# Shaping an antibody interface, swap by swap

The target is a C2H2-type domain-containing protein: MQIHPYWGNVGQDWAGFSSDITFNHSFFQGSDIEIFLGEEFDEDGDEIEEAPTSAQLDGFAATYQHFMNNMESCLDELCQKAFERYQRLYAHYYEHTEESGEPPLNVDTIDKHDPYIKELMYLRVLEGHTVKLTIRYELDTEHGMEFRFENGLIAAVGGIATT

The starting antibody Fv, with heavy (HC) and light (LC) chains each numbered sequentially: VH: QVQLVQSGAEVKKPGASVKVSCKASGYIFTIGSNNWVRQAPGQGLEWMGDINPLDGITQYDKKFQGRVTMTRDTSISTAYMELSRLRSDDTAVYYCAREIYYVRYGTSMYVWGQGTTVTVSS VL: DIQMTQSPSFLSASVGDRVTITCRASQGNKYFFAWYQQKPEKAPKRLIYAISNLDSGVPSRFSGSGSGTEFTLTISSLQPEDFATYYCQQSYLPRSTFGQGTKLEIK

In silico complex, binder last:
Amino acid sequence: MQIHPYWGNVGQDWAGFSSDITFNHSFFQGSDIEIFLGEEFDEDGDEIEEAPTSAQLDGFAATYQHFMNNMESCLDELCQKAFERYQRLYAHYYEHTEESGEPPLNVDTIDKHDPYIKELMYLRVLEGHTVKLTIRYELDTEHGMEFRFENGLIAAVGGIATT
Amino acid sequence: QVQLVQSGAEVKKPGASVKVSCKASGYIFTIGSNNWVRQAPGQGLEWMGDINPLDGITQYDKKFQGRVTMTRDTSISTAYMELSRLRSDDTAVYYCAREIYYVRYGTSMYVWGQGTTVTVSS
Amino acid sequence: DIQMTQSPSFLSASVGDRVTITCRASQGNKYFFAWYQQKPEKAPKRLIYAISNLDSGVPSRFSGSGSGTEFTLTISSLQPEDFATYYCQQSYLPRSTFGQGTKLEIK
């Protein structure tokens, strides 16, 4: 068991090593969102069993604090990119009664799309100034939606575990 | 009524390949994933992988990586699983399955195909 | 890979009994844990998803609970149609693992 000045007690958890501190932001529903530190699996697909080093944890803390200091612009970009993904991959079904058999959702603005991305499952802080946000996407719950931020800017958007 | 209908039973020799189909009806094919699960005689369930029919992105269990290929044809609402270099211990029932989540009702349902028996014998 | 261990492997019980089946994971999660029922020569049926949510049409005598690495399926009052094999499943995207199964037989 390792205690870090910023992260607190860093221990193995259900998706890798997690911190004592948790994430909260009023955009997302729920509280005490878990923060995972480092990769879950190695390049061979095997579970990483060794805890992050103290030096790695220091770097993760710097990365996370930078992300939090820029949180409002990160969320603005997240919402924009999420809506763009909806338009590209999902609108052809949800906005057309002939496809869905249901009335259109009428999701034609970012604000109207935001309700479907409120369930943040966890964050992951990685090497390379990287933070991933993993969302249970209400319009495609099996694939979800994941955002990889590098230096506070979105570098990739995809399904869970694809970024 | 949501249905997944699989192709018929197959008998194969070691070293051959098998391709199982799974045709969906009663819902839109491209939302959600097609999962593939097998069950050897007298054994438990074993997840093989899935495919997102919308973009064709696949995820495979490590055990099958390099031997399994999952594809789909959206024009006929059909997913496929192909397993190559078959061995006798690949003898199993192969199932496709999908989660259907109803956004307006907040309820979920998990639908299975009837299963496809694949027998690998010399 | 995450390993799933169910206990007991075999359970004999009577109609009306309260039955509990346990599944232990080498790693747990709180989002992607499910329970399945399978009768001989039939495809499985999902009973529970996301640890404690009943699948559509599943009787309320079934319930799921758990946290961390230990999860349970409970049948509050066993019915004749409940004699089957039960499997837990944990998905830790992109991968998934089933438990070995628990066969529930009539006493």

Every structure and outcome here is a computed prediction, not a lab measurement.

## The first loop of each chain

Predicted binding strength for the LC F32Y variant is far higher than for the starting design. The ring still rests on target M121 and now meets R136, while the added hydroxyl offers a likely reason for the gain: a hydrogen bond to the target's T141 backbone. HC D50 and Q59 also gain hydrogen bonds, to target H143 and the I160 backbone respectively. This variant becomes the reference, the best design so far, on which new swaps are made.

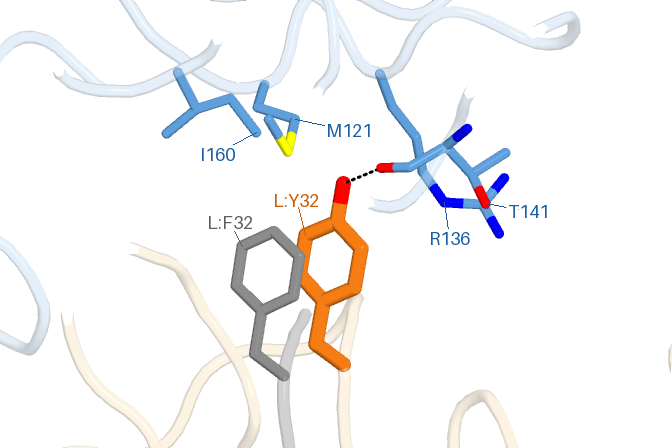
LC F32Y, with the old side chain gray, the new one orange, and target M121, R136, T141 and I160 blue. In every panel, a dashed line is a polar contact in that particular model; the description keeps to bonds found in a majority of the models.

The expected outcome of HC I31R with HC I57T is a large loss of binding. Isoleucine 31 lies against the target's helical Y90 and Y93, but arginine keeps only Y93, and threonine 57 gives up a faint contact with target T162. A charge may suit this aromatic patch poorly, though neither swap is tested alone.

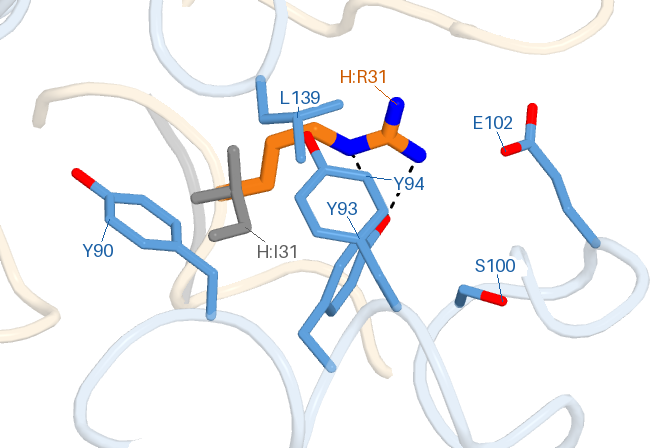
HC I31R beside target Y90, Y93 and Y94.

## The light-chain face and the heavy-chain rim

Versus the reference, LC L93W is predicted to bind far worse. Leucine only grazes target E142, H143 and I160, whereas tryptophan presses against them. Yet the hydrogen bonds from LC Y32, HC D50 and HC Q59 vanish, suggesting that the bulky ring pushes the interface out of alignment.

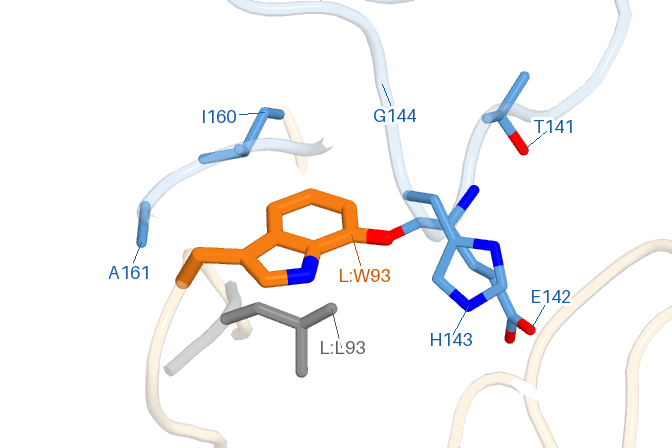
LC L93W beside target E142, H143 and I160.

Carrying HC Y102F and LC Y31V, the modelled complex appears far less stable than the reference. HC Y102 only skims target E102, but LC Y31 sits against target W14 and M121 and hydrogen-bonds to the latter's backbone. Losing that ring seems the likelier cost, although the variant cannot be placed reliably.

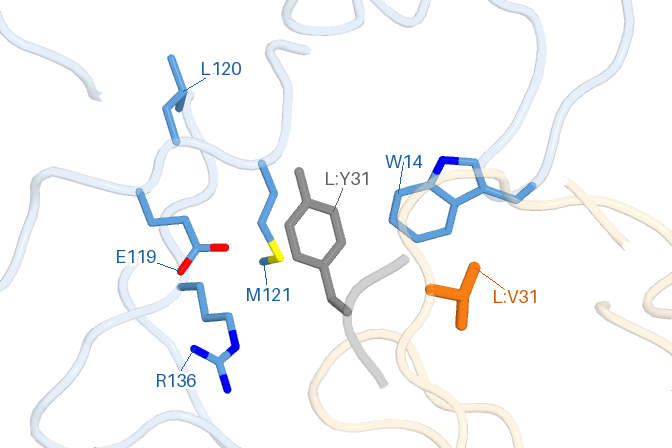
LC Y31V, laid onto the reference pose, near target W14 and M121.

For HC D55Q with LC Y32V, predicted binding worsens sharply. HC D55 lies at the fringe of target R85 and L89, while LC Y32 ties together target M121, R136 and T141. Valine has neither tyrosine's reach nor its hydroxyl, a plausible cause, but the new contacts are too uncertain to read.

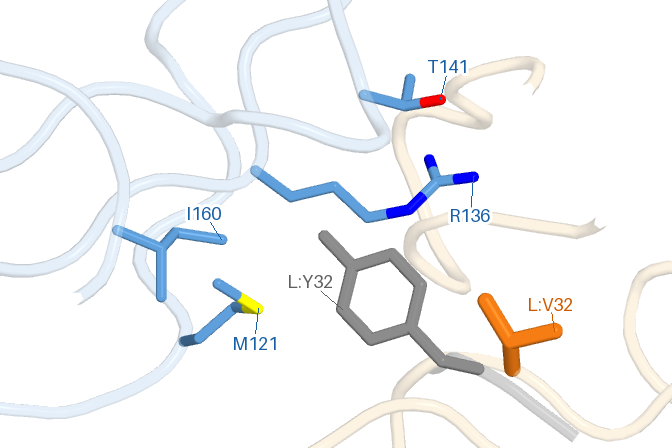
LC Y32V, laid onto the reference pose, near target M121, R136 and T141.

With LC Y92D installed, the binder is expected to be far inferior. Tyrosine nestles among target W14, M121, Y122 and I160 and hydrogen-bonds to Y122. Aspartate loses all this and brings a negative charge close to target E40, probably adding repulsion to the lost packing.

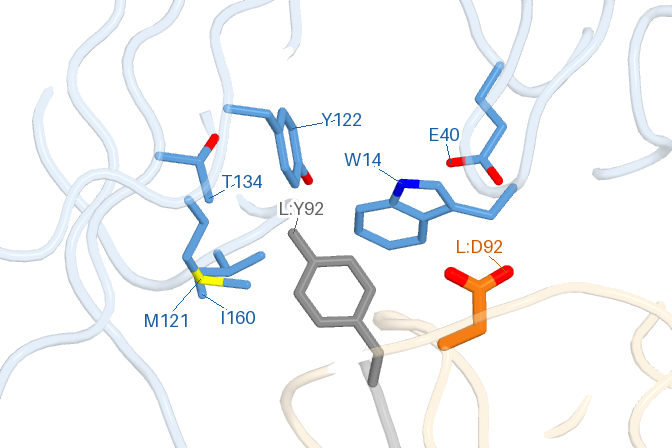
LC Y92D among target W14, E40, M121, Y122 and I160.

Computed binding strength for HC Y27G with LC Y32H is far lower than for the reference. Glycine removes a ring that brushes target S100 and G101, and histidine may be too short to keep LC Y32's bond to the target's T141 backbone. No dependable structure emerges to check either effect.

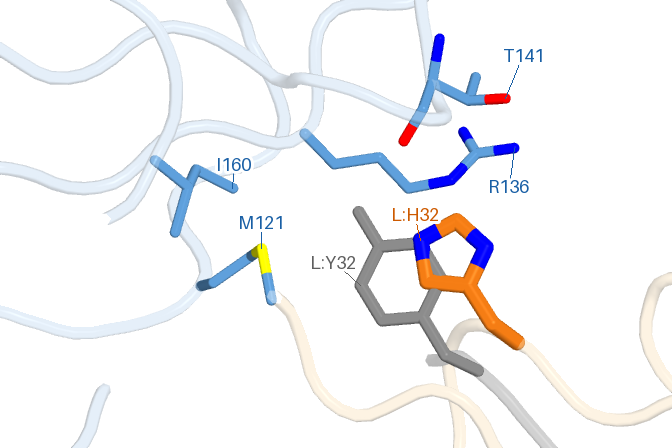
LC Y32H beside target M121, R136 and T141.

## Around the target's acidic loops

The predicted outcome of HC S33D with LC R95Q is a large loss of engagement. HC S33 hydrogen-bonds to target E142 and H143, and LC R95 forms salt bridges with target E40 and E47. The variant's placement is unclear, but both swaps make the binder more negative opposite acidic residues, which is probably unfavorable.

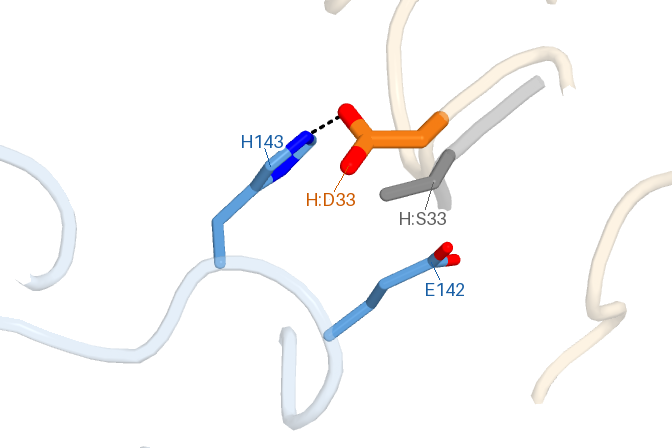
HC S33D beside target E142 and H143.

Versus the reference, HC I28A with LC N29T is computed to bind far worse. HC I28 makes only glancing contact with target E98 and E99, and LC N29 leans on target W14. The variant has no trustworthy pose, and these modest contacts do not explain so large a drop.

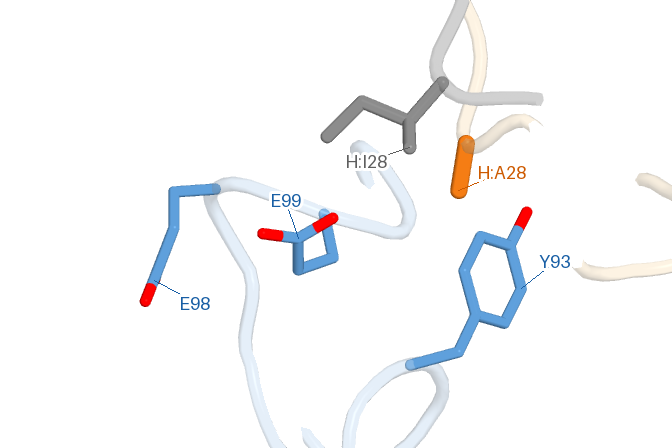
HC I28A near target Y93, E98 and E99.

Carrying HC E99R, the predicted complex appears far less stable. The binder's glutamate sits near target E142, so reversing its charge looks attractive on paper, yet no convincing bound arrangement results. Arginine may crowd the site or disturb its own loop; the contacts do not settle it.

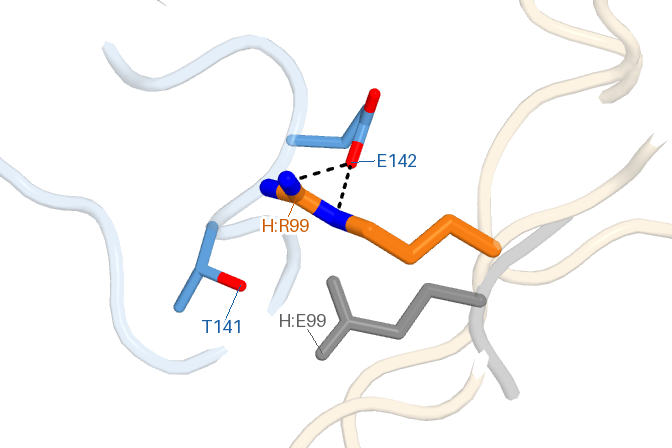
HC E99R near target T141 and E142.

## The aromatic patches at target W14 and Y93

For HC T30W with LC Y31L, modelled binding worsens greatly. Tryptophan, like threonine before it, only skirts the target around Y93. Leucine keeps contact with target M121 but loses the backbone hydrogen bond there and the packing on W14, suggesting that hydrophobicity alone cannot replace this tyrosine.

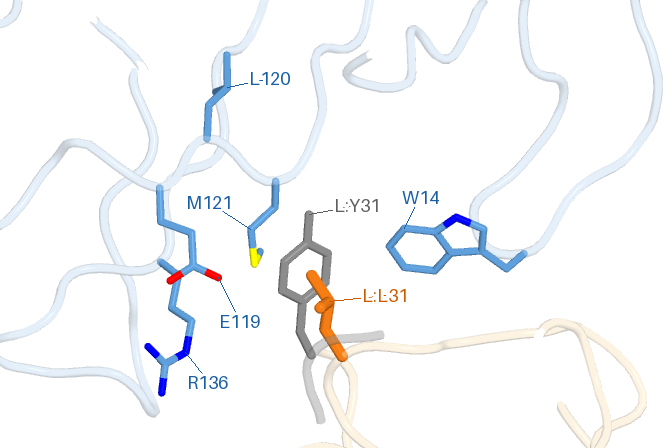
LC Y31L beside target W14, M121 and R136.

With HC I31L and LC N29M installed, the binder is predicted to be inferior. Leucine adds target Y94 to the existing Y90 and Y93 contacts, while methionine loosens asparagine's contact with target W14. The light-chain swap may therefore be the cost, but the pairing leaves that open.

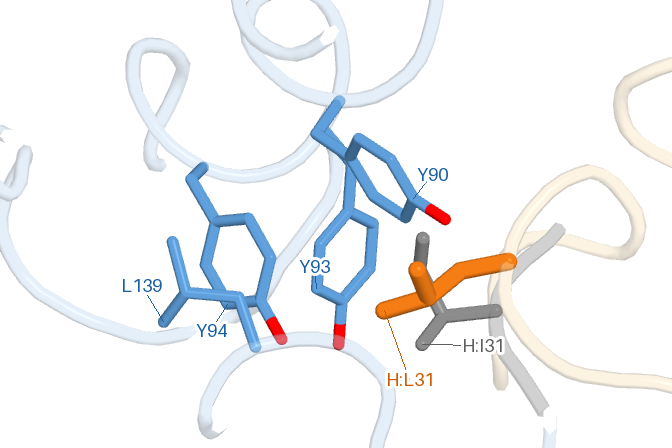
HC I31L beside target Y90, Y93 and Y94.

## The heavy-chain face

Predicted binding strength for HC Q59M with HC R104Q is higher than for the reference. Methionine trades a hydrogen bond to the target's I160 backbone for packing on A161. Glutamine 104 keeps arginine's links to target P103 and L105, drops the bond to P104, and gains packing and a backbone hydrogen bond with E102. Either swap could be responsible, and both enter the new reference.

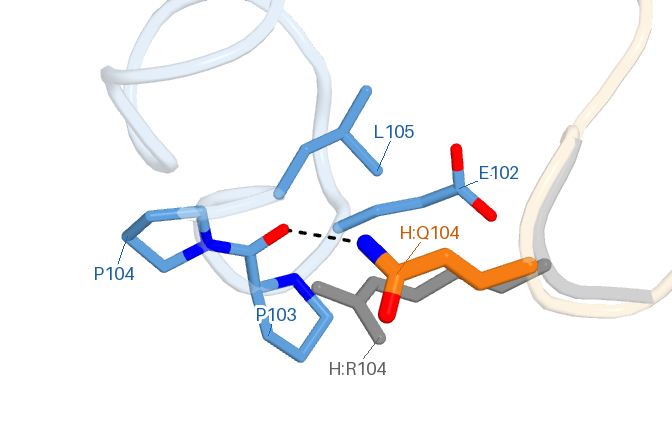
HC R104Q along target E102, P103, P104 and L105.

The computed outcome of HC I31V with HC Y105Q is improved engagement. Valine touches target Y94 as well as Y90 and Y93, perhaps because a compact side chain lets the loop settle closer. Glutamine gives up tyrosine's packing on target E102 but retains the backbone hydrogen bond. HC Y27 and Y101 also gain packing. The credit cannot be divided, and the reference takes both swaps.

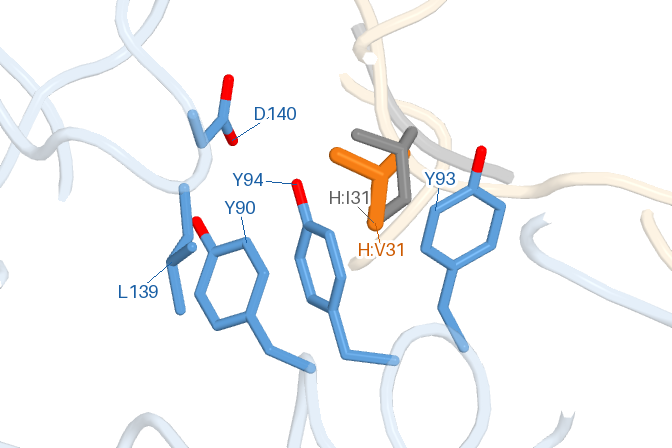
HC I31V beside target Y90, Y93 and Y94.

Versus this reference, HC M59Q with HC Y101L is predicted to bind about equally well. Leucine loses tyrosine's hydrogen bonds to target T141 and E142 and makes only light contact. Glutamine restores the bond to the target's I160 backbone, and HC S33 and E99 gain hydrogen bonds, which may compensate. Neither swap is kept.

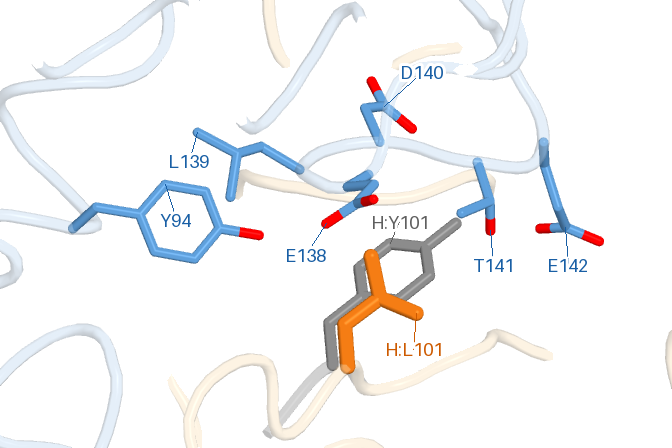
HC Y101L near target D140, T141 and E142.

Carrying HC L54P, the modelled complex appears far less stable than the reference. Leucine spans target L89 and Y90, whereas proline reaches only L89. HC Y27, S33 and Y101 lose contacts too, so proline's rigid backbone may disturb the fit beyond its own loop.

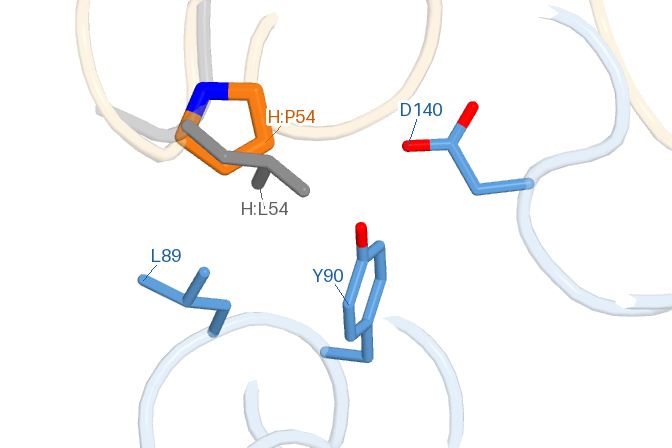
HC L54P beside target L89, Y90 and D140.

For HC Y101W, predicted binding worsens. Tryptophan forfeits tyrosine's packing and hydrogen bonds along target D140 to E142 and merely brushes Y94 and E138. Leucine loses those bonds too without a net penalty, so the difference may lie in tryptophan's bulk or in leucine's accompanying swap. The reference stands.

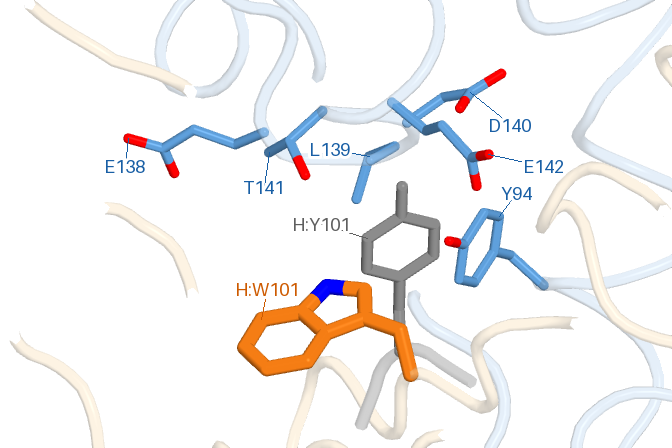
HC Y101W near target Y94, E138, D140, T141 and E142.

## The whole interface

The best design carries LC F32Y and HC I31V, Q59M, R104Q and Y105Q. It has a confidently modelled interface and is predicted to bind far better than the start.

Its sequence is: VH: QVQLVQSGAEVKKPGASVKVSCKASGYIFTVGSNNWVRQAPGQGLEWMGDINPLDGITMYDKKFQGRVTMTRDTSISTAYMELSRLRSDDTAVYYCAREIYYVQQGTSMYVWGQGTTVTVSS VL: DIQMTQSPSFLSASVGDRVTITCRASQGNKYYFAWYQQKPEKAPKRLIYAISNLDSGVPSRFSGSGSGTEFTLTISSLQPEDFATYYCQQSYLPRSTFGQGTKLEIK

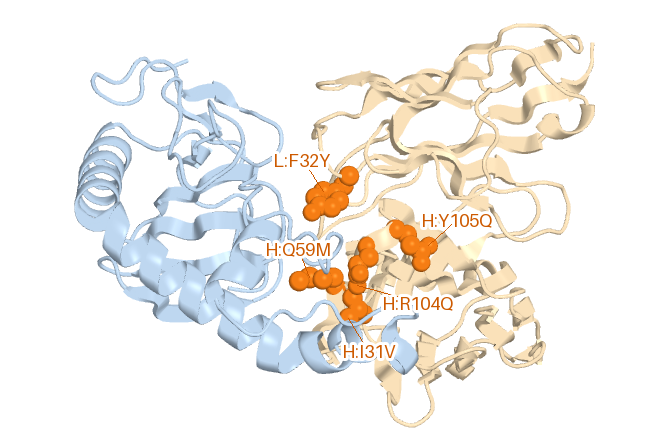
The final complex, with the target pale blue, the binder pale orange and side chains that differ from the start as orange spheres.

On the light chain, the predictions favor tyrosines that combine packing with hydrogen bonding around target W14, M121, Y122 and T141. Single swaps support LC Y32 and Y92, while the case for LC Y31 rests on paired swaps. Paired evidence also favors keeping LC N29 against target W14 and the positive LC R95 opposite target E40 and E47.

On the heavy chain, they favor aliphatic side chains, HC V31 and L54, against the target's helical patch from L89 to Y94. HC Q104 and Q105 fit along target E102, and HC M59 against target A161, though none is tested alone. HC Y101 bonds to the target's T141 loop, but leucine is tolerated there alongside HC Q59.

The predictions disfavor added negative charge near the target's acidic loops, arginine at HC 99, proline at HC 54, and tryptophan at LC 93 or HC 101. Extra bulk appears to be a poor trade when it costs the surrounding hydrogen bonds.